# Substitutions in a nanobody against an ABC transporter domain

The target is an ABC transporter domain-containing protein from Pseudomonadota. The site combines helices, loops and a little strand, and the binder is a 119-residue nanobody. All structures and binding effects described here are computed predictions, not measurements.

Target sequence: MALLNFEWLKKGSQKDNEKPLLKIKNLRVRLGTRLVFEDLDLTIYRGDQIKVTGSNGAGKSTLLNAIMGVDPIEHGEIAFNGLDITNHSINERTKLGMSYTMQRKNVFPKLTVEENLQLALGNKGYHLFEQSFPRWSKDIKPEVIVDTLSGGQKQKLAVGMTVCKESLLYLLDEPLAGMSSDAKEDFFNFKRSTVIFIEHK

Starting nanobody: QVQLVESGGGLVQAGGSLRLSCAASGSDDDDDVMGWYRQAPGKQRELVAAINDDVVTIYADSVKGRFTISRDNAKNTVYLQMNSLKPGDTAVYYCNLYPWAGPDDDEYWGQGTQVTVSS

Co-folded model of the target and the binder:
Amino acid sequence: MALLNFEWLKKGSQKDNEKPLLKIKNLRVRLGTRLVFEDLDLTIYRGDQIKVTGSNGAGKSTLLNAIMGVDPIEHGEIAFNGLDITNHSINERTKLGMSYTMQRKNVFPKLTVEENLQLALGNKGYHLFEQSFPRWSKDIKPEVIVDTLSGGQKQKLAVGMTVCKESLLYLLDEPLAGMSSDAKEDFFNFKRSTVIFIEHK
Amino acid sequence: QVQLVESGGGLVQAGGSLRLSCAASGSDDDDDVMGWYRQAPGKQRELVAAINDDVVTIYADSVKGRFTISRDNAKNTVYLQMNSLKPGDTAVYYCNLYPWAGPDDDEYWGQGTQVTVSS
Repeated sequence: MALLNFEWLKKGSQKDNEKPLLKIKNLRVRLGTRLVFEDLDLTIYRGDQIKVTGSNGAGKSTLLNAIMGVDPIEHGEIAFNGLDITNHSINERTKLGMSYTMQRKNVFPKLTVEENLQLALGNKGYHLFEQSFPRWSKDIKPEVIVDTLSGGQKQKLAVGMTVCKESLLYLLDEPLAGMSSDAKEDFFNFKRSTVIFIEHK
Repeated sequence: QVQLVESGGGLVQAGGSLRLSCAASGSDDDDDVMGWYRQAPGKQRELVAAINDDVVTIYADSVKGRFTISRDNAKNTVYLQMNSLKPGDTAVYYCNLYPWAGPDDDEYWGQGTQVTVSS
């Protein structure tokens, strides 16, 4: 059975009486006949930067999907910012301050770059993206239909649509896939609050 | 299975107004984009307007200021208020739902409703 590895790249400030930002207790998730998690516990504090690794099929994306409410859970509890969100919808979790990219579908391919950023970030969305990732924005023109972008360009757009939105927790599924070394550097230099991100190694 | 039921099309004189409705059923993914596309004879289908679940909107340049898209999340229904209609707005109007989560080909279309604007 493959195992997830959780690496705290940065720990936030934790005081004795500070409450967790995210707490998962006894999480059980099944996909079809496959039991992915039997009894997973995880506690995340504000400011934590966590890298999740493991083999394909170890449950990396399933973890993020369960936290976000994309996939159902069989048993367990998920609490976010002190509130039990176990049965909350994706939209309700987003409104509580979660932002995410998924392994699939992270852009609206029939819309332009600017339209995608406007839908994700509001009327100033392209401007926010340009300010946050000036080298990425030069590579990705606002009038282009997203479906015509390369995989790496789509990934930069998807990450930008997520991380440029102010959130309490960012859930990023392989955010660096298809990026050059310079693009990865820009990702790590961008300041954000609390992050769980998946990497394949 | 998601189903989209469109209504409100018809024949109208130039300068007139129409309101299109599209009710979605069978979807419990509330992180989606709904919108309207149109296709005139001999032309490609083009975006008219789109709206996400947070009521953030986009519009094609050709309809800005004349059309308003809105959404009632409780009814899972999207509306297109079309004012100051021009003969160039004549087309079949299609409702679209694109769920954020799901397979890449998981996109839904209505049957289309005819809008005809006479001079």

Numbering is sequential along each chain and follows no antibody scheme. At the start, the binder's CDR1 reaches target N91 and Y100, CDR2 lies along the helix carrying target Q118 and L119, and CDR3 covers the target loop from K105 to K110. Each mutant is compared with the baseline, the best design so far, and all substitutions are in the binder.

## V56N

With V56N, predicted binding improves. Valine in CDR2 rests against target L119. Asparagine keeps that contact and adds a hydrogen bond to the L119 backbone, which probably explains the gain. V56N enters the baseline.

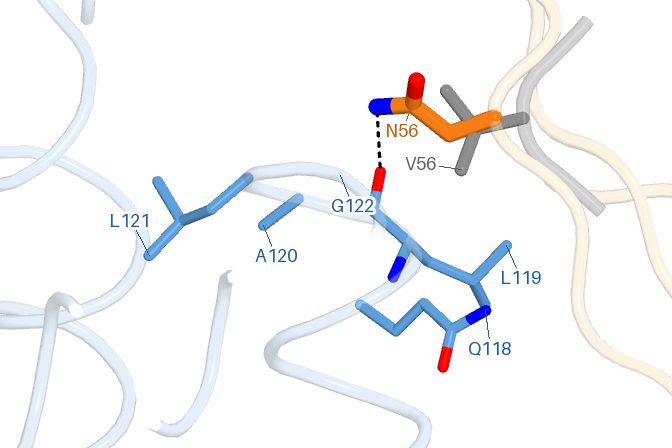
V56N, with the old side chain gray, the new one orange and target Q118 through G122 blue. Only one of the repeated predictions is pictured each time, with dashes for its possible hydrogen bonds; the discussion ignores those that don't recur across predictions.

## D54H, Y98W and D104E

Computed against the baseline, D54H, Y98W and D104E together are flat for binding. Binder positions 54 and 104 lose salt bridges to target K165 and R104, respectively, and binder P99 loses its backbone hydrogen bond to target K105. Tryptophan at 98 stays against target F108 and P109, trading contact with K105 for a hydrogen bond to the V107 backbone. Gains and losses may cancel, and the baseline stays.

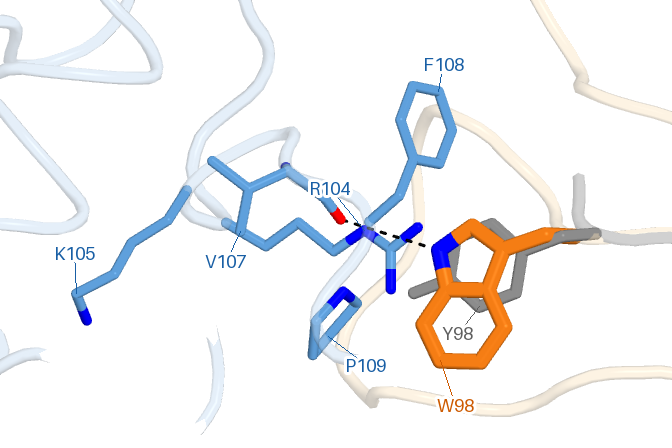
Y98W beside target R104, K105, V107, F108 and P109.

## P99Q

In terms of predicted binding, P99Q is a step backward. This CDR3 position loses its backbone hydrogen bond to target K105. Binder P103 gains one to target R104, but binder D31 and D53 lose their bonds to target Y100 and N91. Proline's rigid ring may help hold the loop in shape.

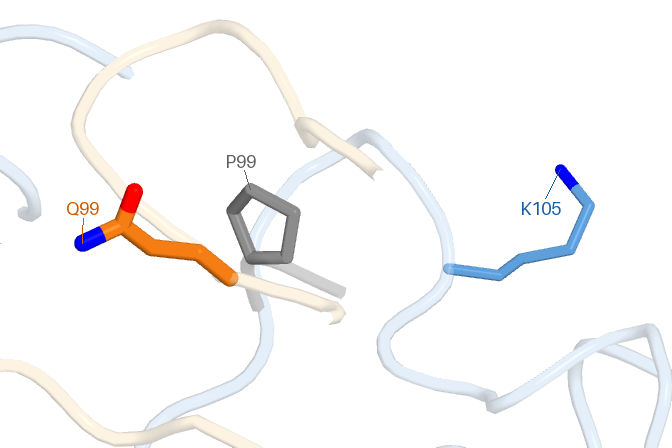
P99Q beside target K105.

## T57I

T57I likely makes a poorer binder than the baseline. Either residue at this CDR2 position bonds to target Q118 through its own backbone, so the contacts do not explain the loss.

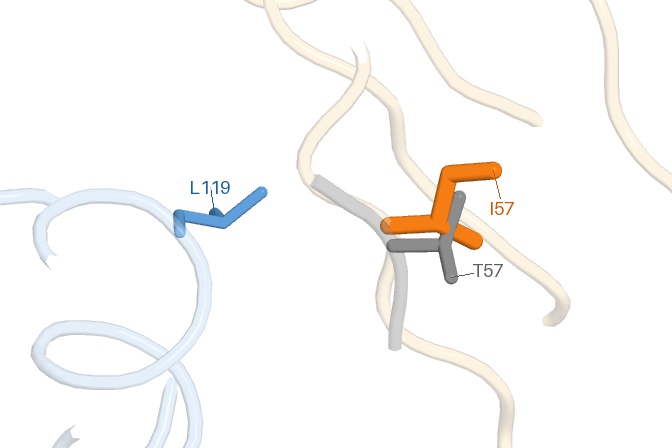
T57I beside target L119.

## N56T

With N56T, modelled binding weakens. Threonine gives up the hydrogen bond to the target L119 backbone and only grazes Q118, L119 and G122. Binder D104 also loses its salt bridge to target R104. Polarity alone seems insufficient here, perhaps because threonine's hydroxyl has less reach than asparagine's amide.

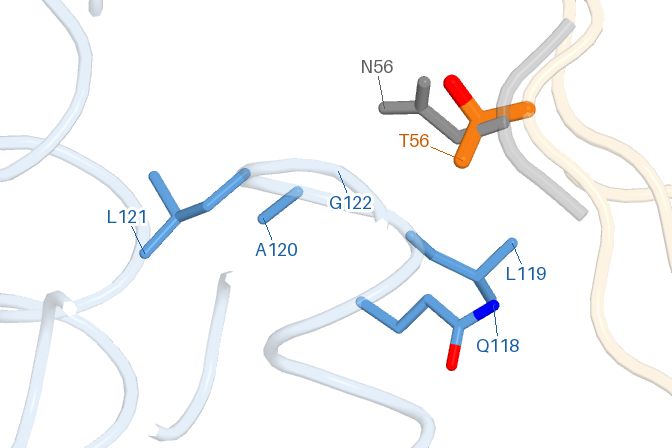
N56T beside target Q118 through G122.

## Y98K

Computed against the baseline, Y98K is negative for binding. Tyrosine in CDR3 lies against target K105, F108 and P109, whereas lysine keeps only F108. Binder E107 loses its salt bridge to target K110, and binder P99 its bond to target K105. A flexible, positive chain is plausibly a poor replacement for a ring on a target loop already bearing lysines.

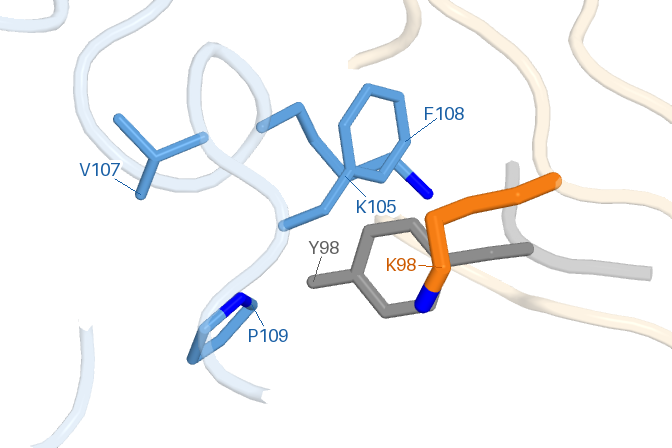
Y98K beside target K105, V107, F108 and P109.

## A101H

In terms of predicted binding, A101H is an improvement over the baseline. Alanine in CDR3 touches only target M102. Histidine also reaches target I90 and Y100, hydrogen bonding to the latter, while binder Y98 gains a bond to the target V107 backbone. The polar ring appears to fill space that a methyl group cannot. A101H is carried forward.

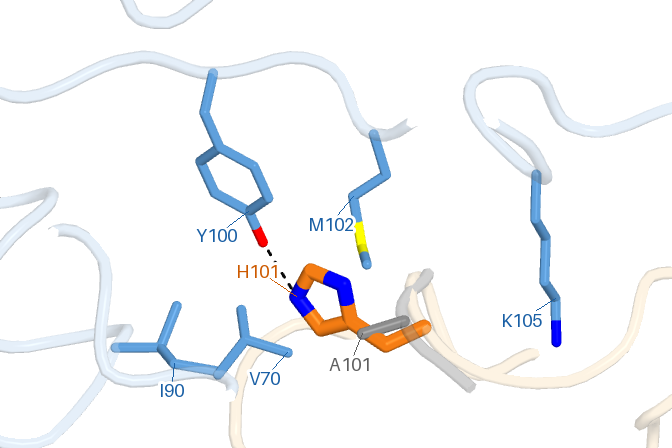
A101H beside target V70, I90, Y100, M102 and K105.

## D54E

D54E likely gives a poorer binder than the baseline. Both acids at this CDR2 position form a salt bridge with target K165, but in the mutant, binder D30 no longer rests on target N91 and binder D31 loses its hydrogen bond to target Y100. The longer side chain may shift how CDR1 sits.

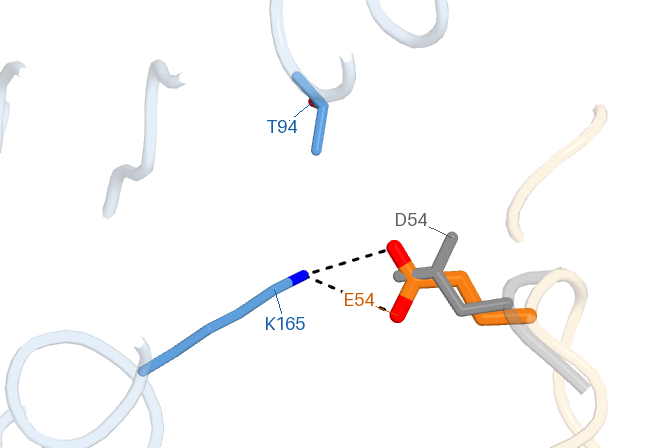
D54E beside target T94 and K165.

## N56K

With N56K, predicted binding weakens sharply. Lysine stretches across target L119, A120, L121 and G122 but lacks asparagine's hydrogen bond to the L119 backbone. Broader contact apparently cannot repay losing that bond and placing a charge against an uncharged patch.

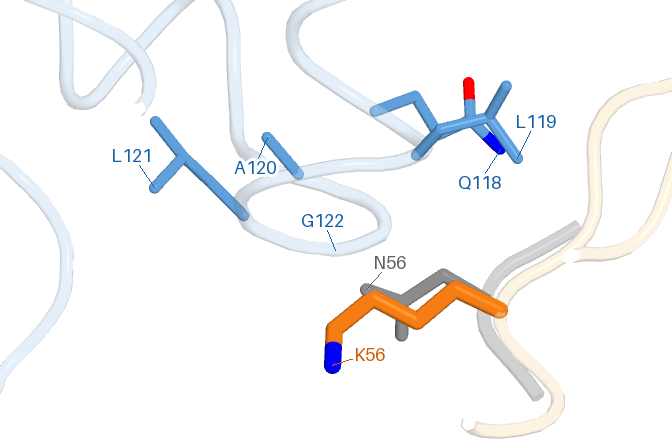
N56K beside target Q118 through G122.

## I58V, W100Q and G102Q

Computed against the baseline, I58V, W100Q and G102Q together are positive for binding. Valine in CDR2 releases target L111 but keeps E115, Q118 and L119. In CDR3, glutamine at 100 retains only target F108 from tryptophan's broad footprint, and glutamine at 102 merely brushes target M102 and K105.

The new contacts lie elsewhere: binder D29 and D31 settle against target I90, and the backbone of binder D53 bonds to target N91. Meanwhile, binder D31 and P103 lose bonds to target Y100 and K105. Removing bulk may let the nanobody seat differently, but no single substitution can take the credit. All three enter the baseline.

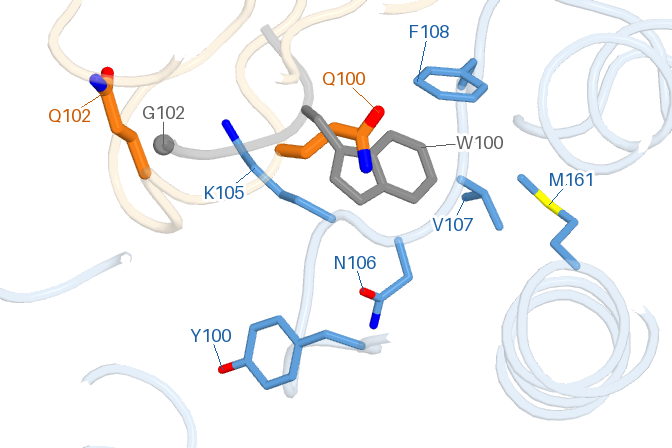
W100Q and G102Q beside target Y100, K105 through F108, and M161.

## N52S, D54E and P103D

In terms of modelled binding, N52S with D54E and P103D is a step backward. Serine in CDR2 loses asparagine's hydrogen bond to the target L119 backbone. Aspartate in CDR3 loses proline's contact with target M102 and its backbone bond to target R104. Glutamate at 54 forms a salt bridge to target K165, which the baseline now lacks, but CDR1 loses contacts with target S89, I90 and N91. Any of these changes could contribute.

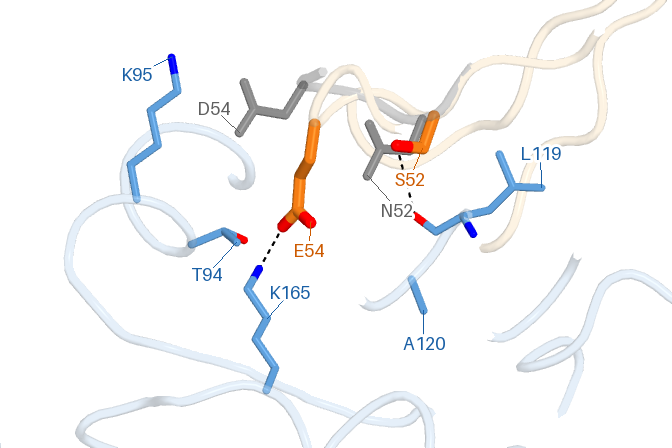
D54E and N52S beside target T94, K95, L119, A120 and K165.

## P99W, H101F and D105W

P99W, H101F and D105W together likely make a far poorer binder. Tryptophan at 99 finds no stable partner, although phenylalanine at 101 adds contact with target I90 and tryptophan at 105 covers target K105, V107 and P109. Binder D29 leaves target I90, and binder D30 loses its hydrogen bonds to target S89 and N91. So much bulk in CDR3 may displace CDR1, though the individual effects cannot be separated.

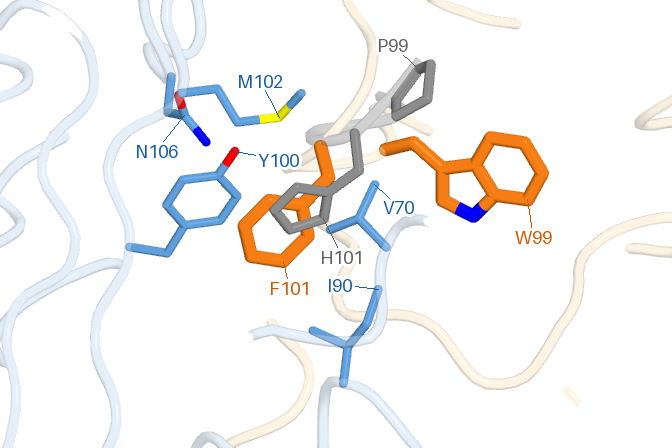
H101F and P99W beside target V70, I90, Y100, M102 and N106.

## D54E on the updated baseline

With D54E alone, predicted binding again weakens. Aspartate here only skims target K95, while glutamate reaches target K165 for a salt bridge. However, binder D30 loses its bonds to target S89 and N91, and binder D31 leaves target I90. The ion pair seems to come at the expense of CDR1.

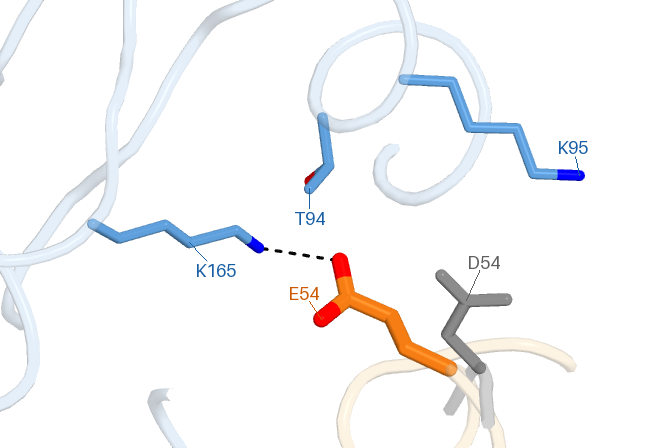
D54E beside target T94, K95 and K165.

## I51Y, N52Y and E107W

Computed against the baseline, I51Y, N52Y and E107W together are strongly negative for binding. In the baseline, binder I51 grazes target L119, binder N52 bonds to that residue's backbone, and binder E107 pairs with target K110. The mutant cannot be placed reliably, so its contacts are unknown. Crowding in CDR2 and the lost charge are plausible causes.

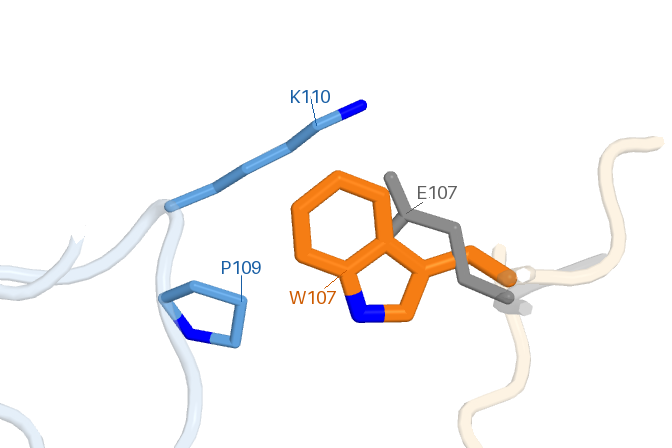
E107W laid onto the earlier design's pose, beside target P109 and K110.

## Y98F

In terms of predicted binding, Y98F is a large step backward. Phenylalanine still lies against target F108 and P109, but without the hydroxyl it loses the hydrogen bond to the V107 backbone. CDR1 contacts with target S89, I90 and N91 also go, while binder D54 gains a salt bridge to target K165. The hydroxyl may help position the whole nanobody.

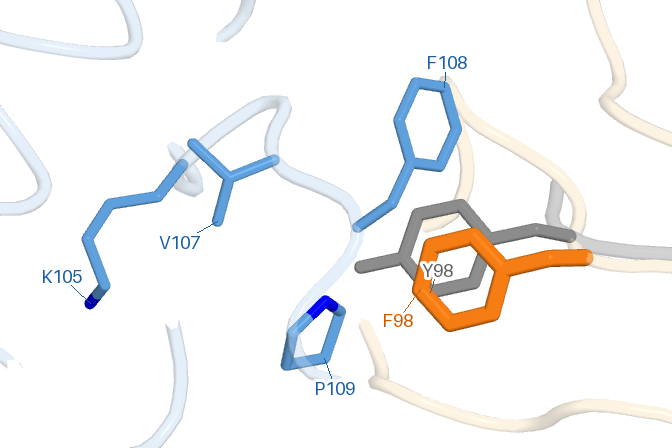
Y98F beside target K105, V107, F108 and P109.

## V56N, I58V, W100Q, A101H and G102Q together

The best design carries these five substitutions. It is predicted to bind far better than the start, with moderate confidence in its modelled interface.

Final nanobody: QVQLVESGGGLVQAGGSLRLSCAASGSDDDDDVMGWYRQAPGKQRELVAAINDDVNTVYADSVKGRFTISRDNAKNTVYLQMNSLKPGDTAVYYCNLYPQHQPDDDEYWGQGTQVTVSS

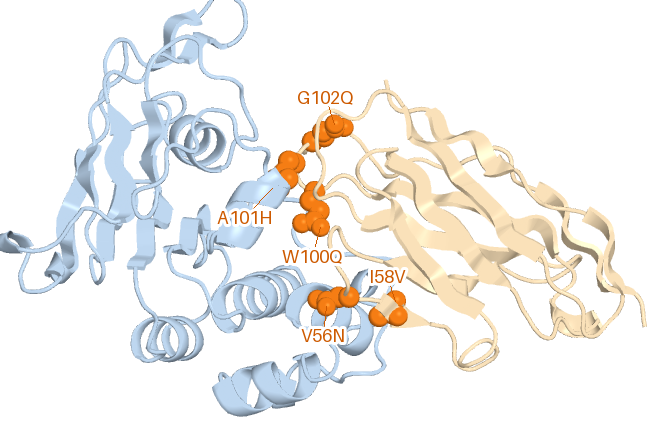
The final complex, with the target pale blue, the binder pale orange and side chains that differ from the start as orange spheres.

## What this target wants from a binder

The predictions favor side chains that rest on hydrophobic target residues while hydrogen bonding to nearby backbone. The clearest cases are asparagine at binder 56, on target L119, and tyrosine at binder 98, on target V107 through P109. Histidine suits binder 101, against target Y100 and M102. Binder V58, Q100 and Q102 are supported only as a set.

The predictions also favor keeping binder T57 and P99 and, less directly, N52 for the target L119 backbone and an acid at 107 for target K110. The CDR1 aspartates on target S89 through N91 appear worth protecting, since several poorer mutants loosen them.

They disfavor threonine or lysine at binder 56, lysine or phenylalanine at 98, glutamate at 54, and several large aromatics introduced at once. An extra local contact is not expected to help if it unsettles the rest of the interface.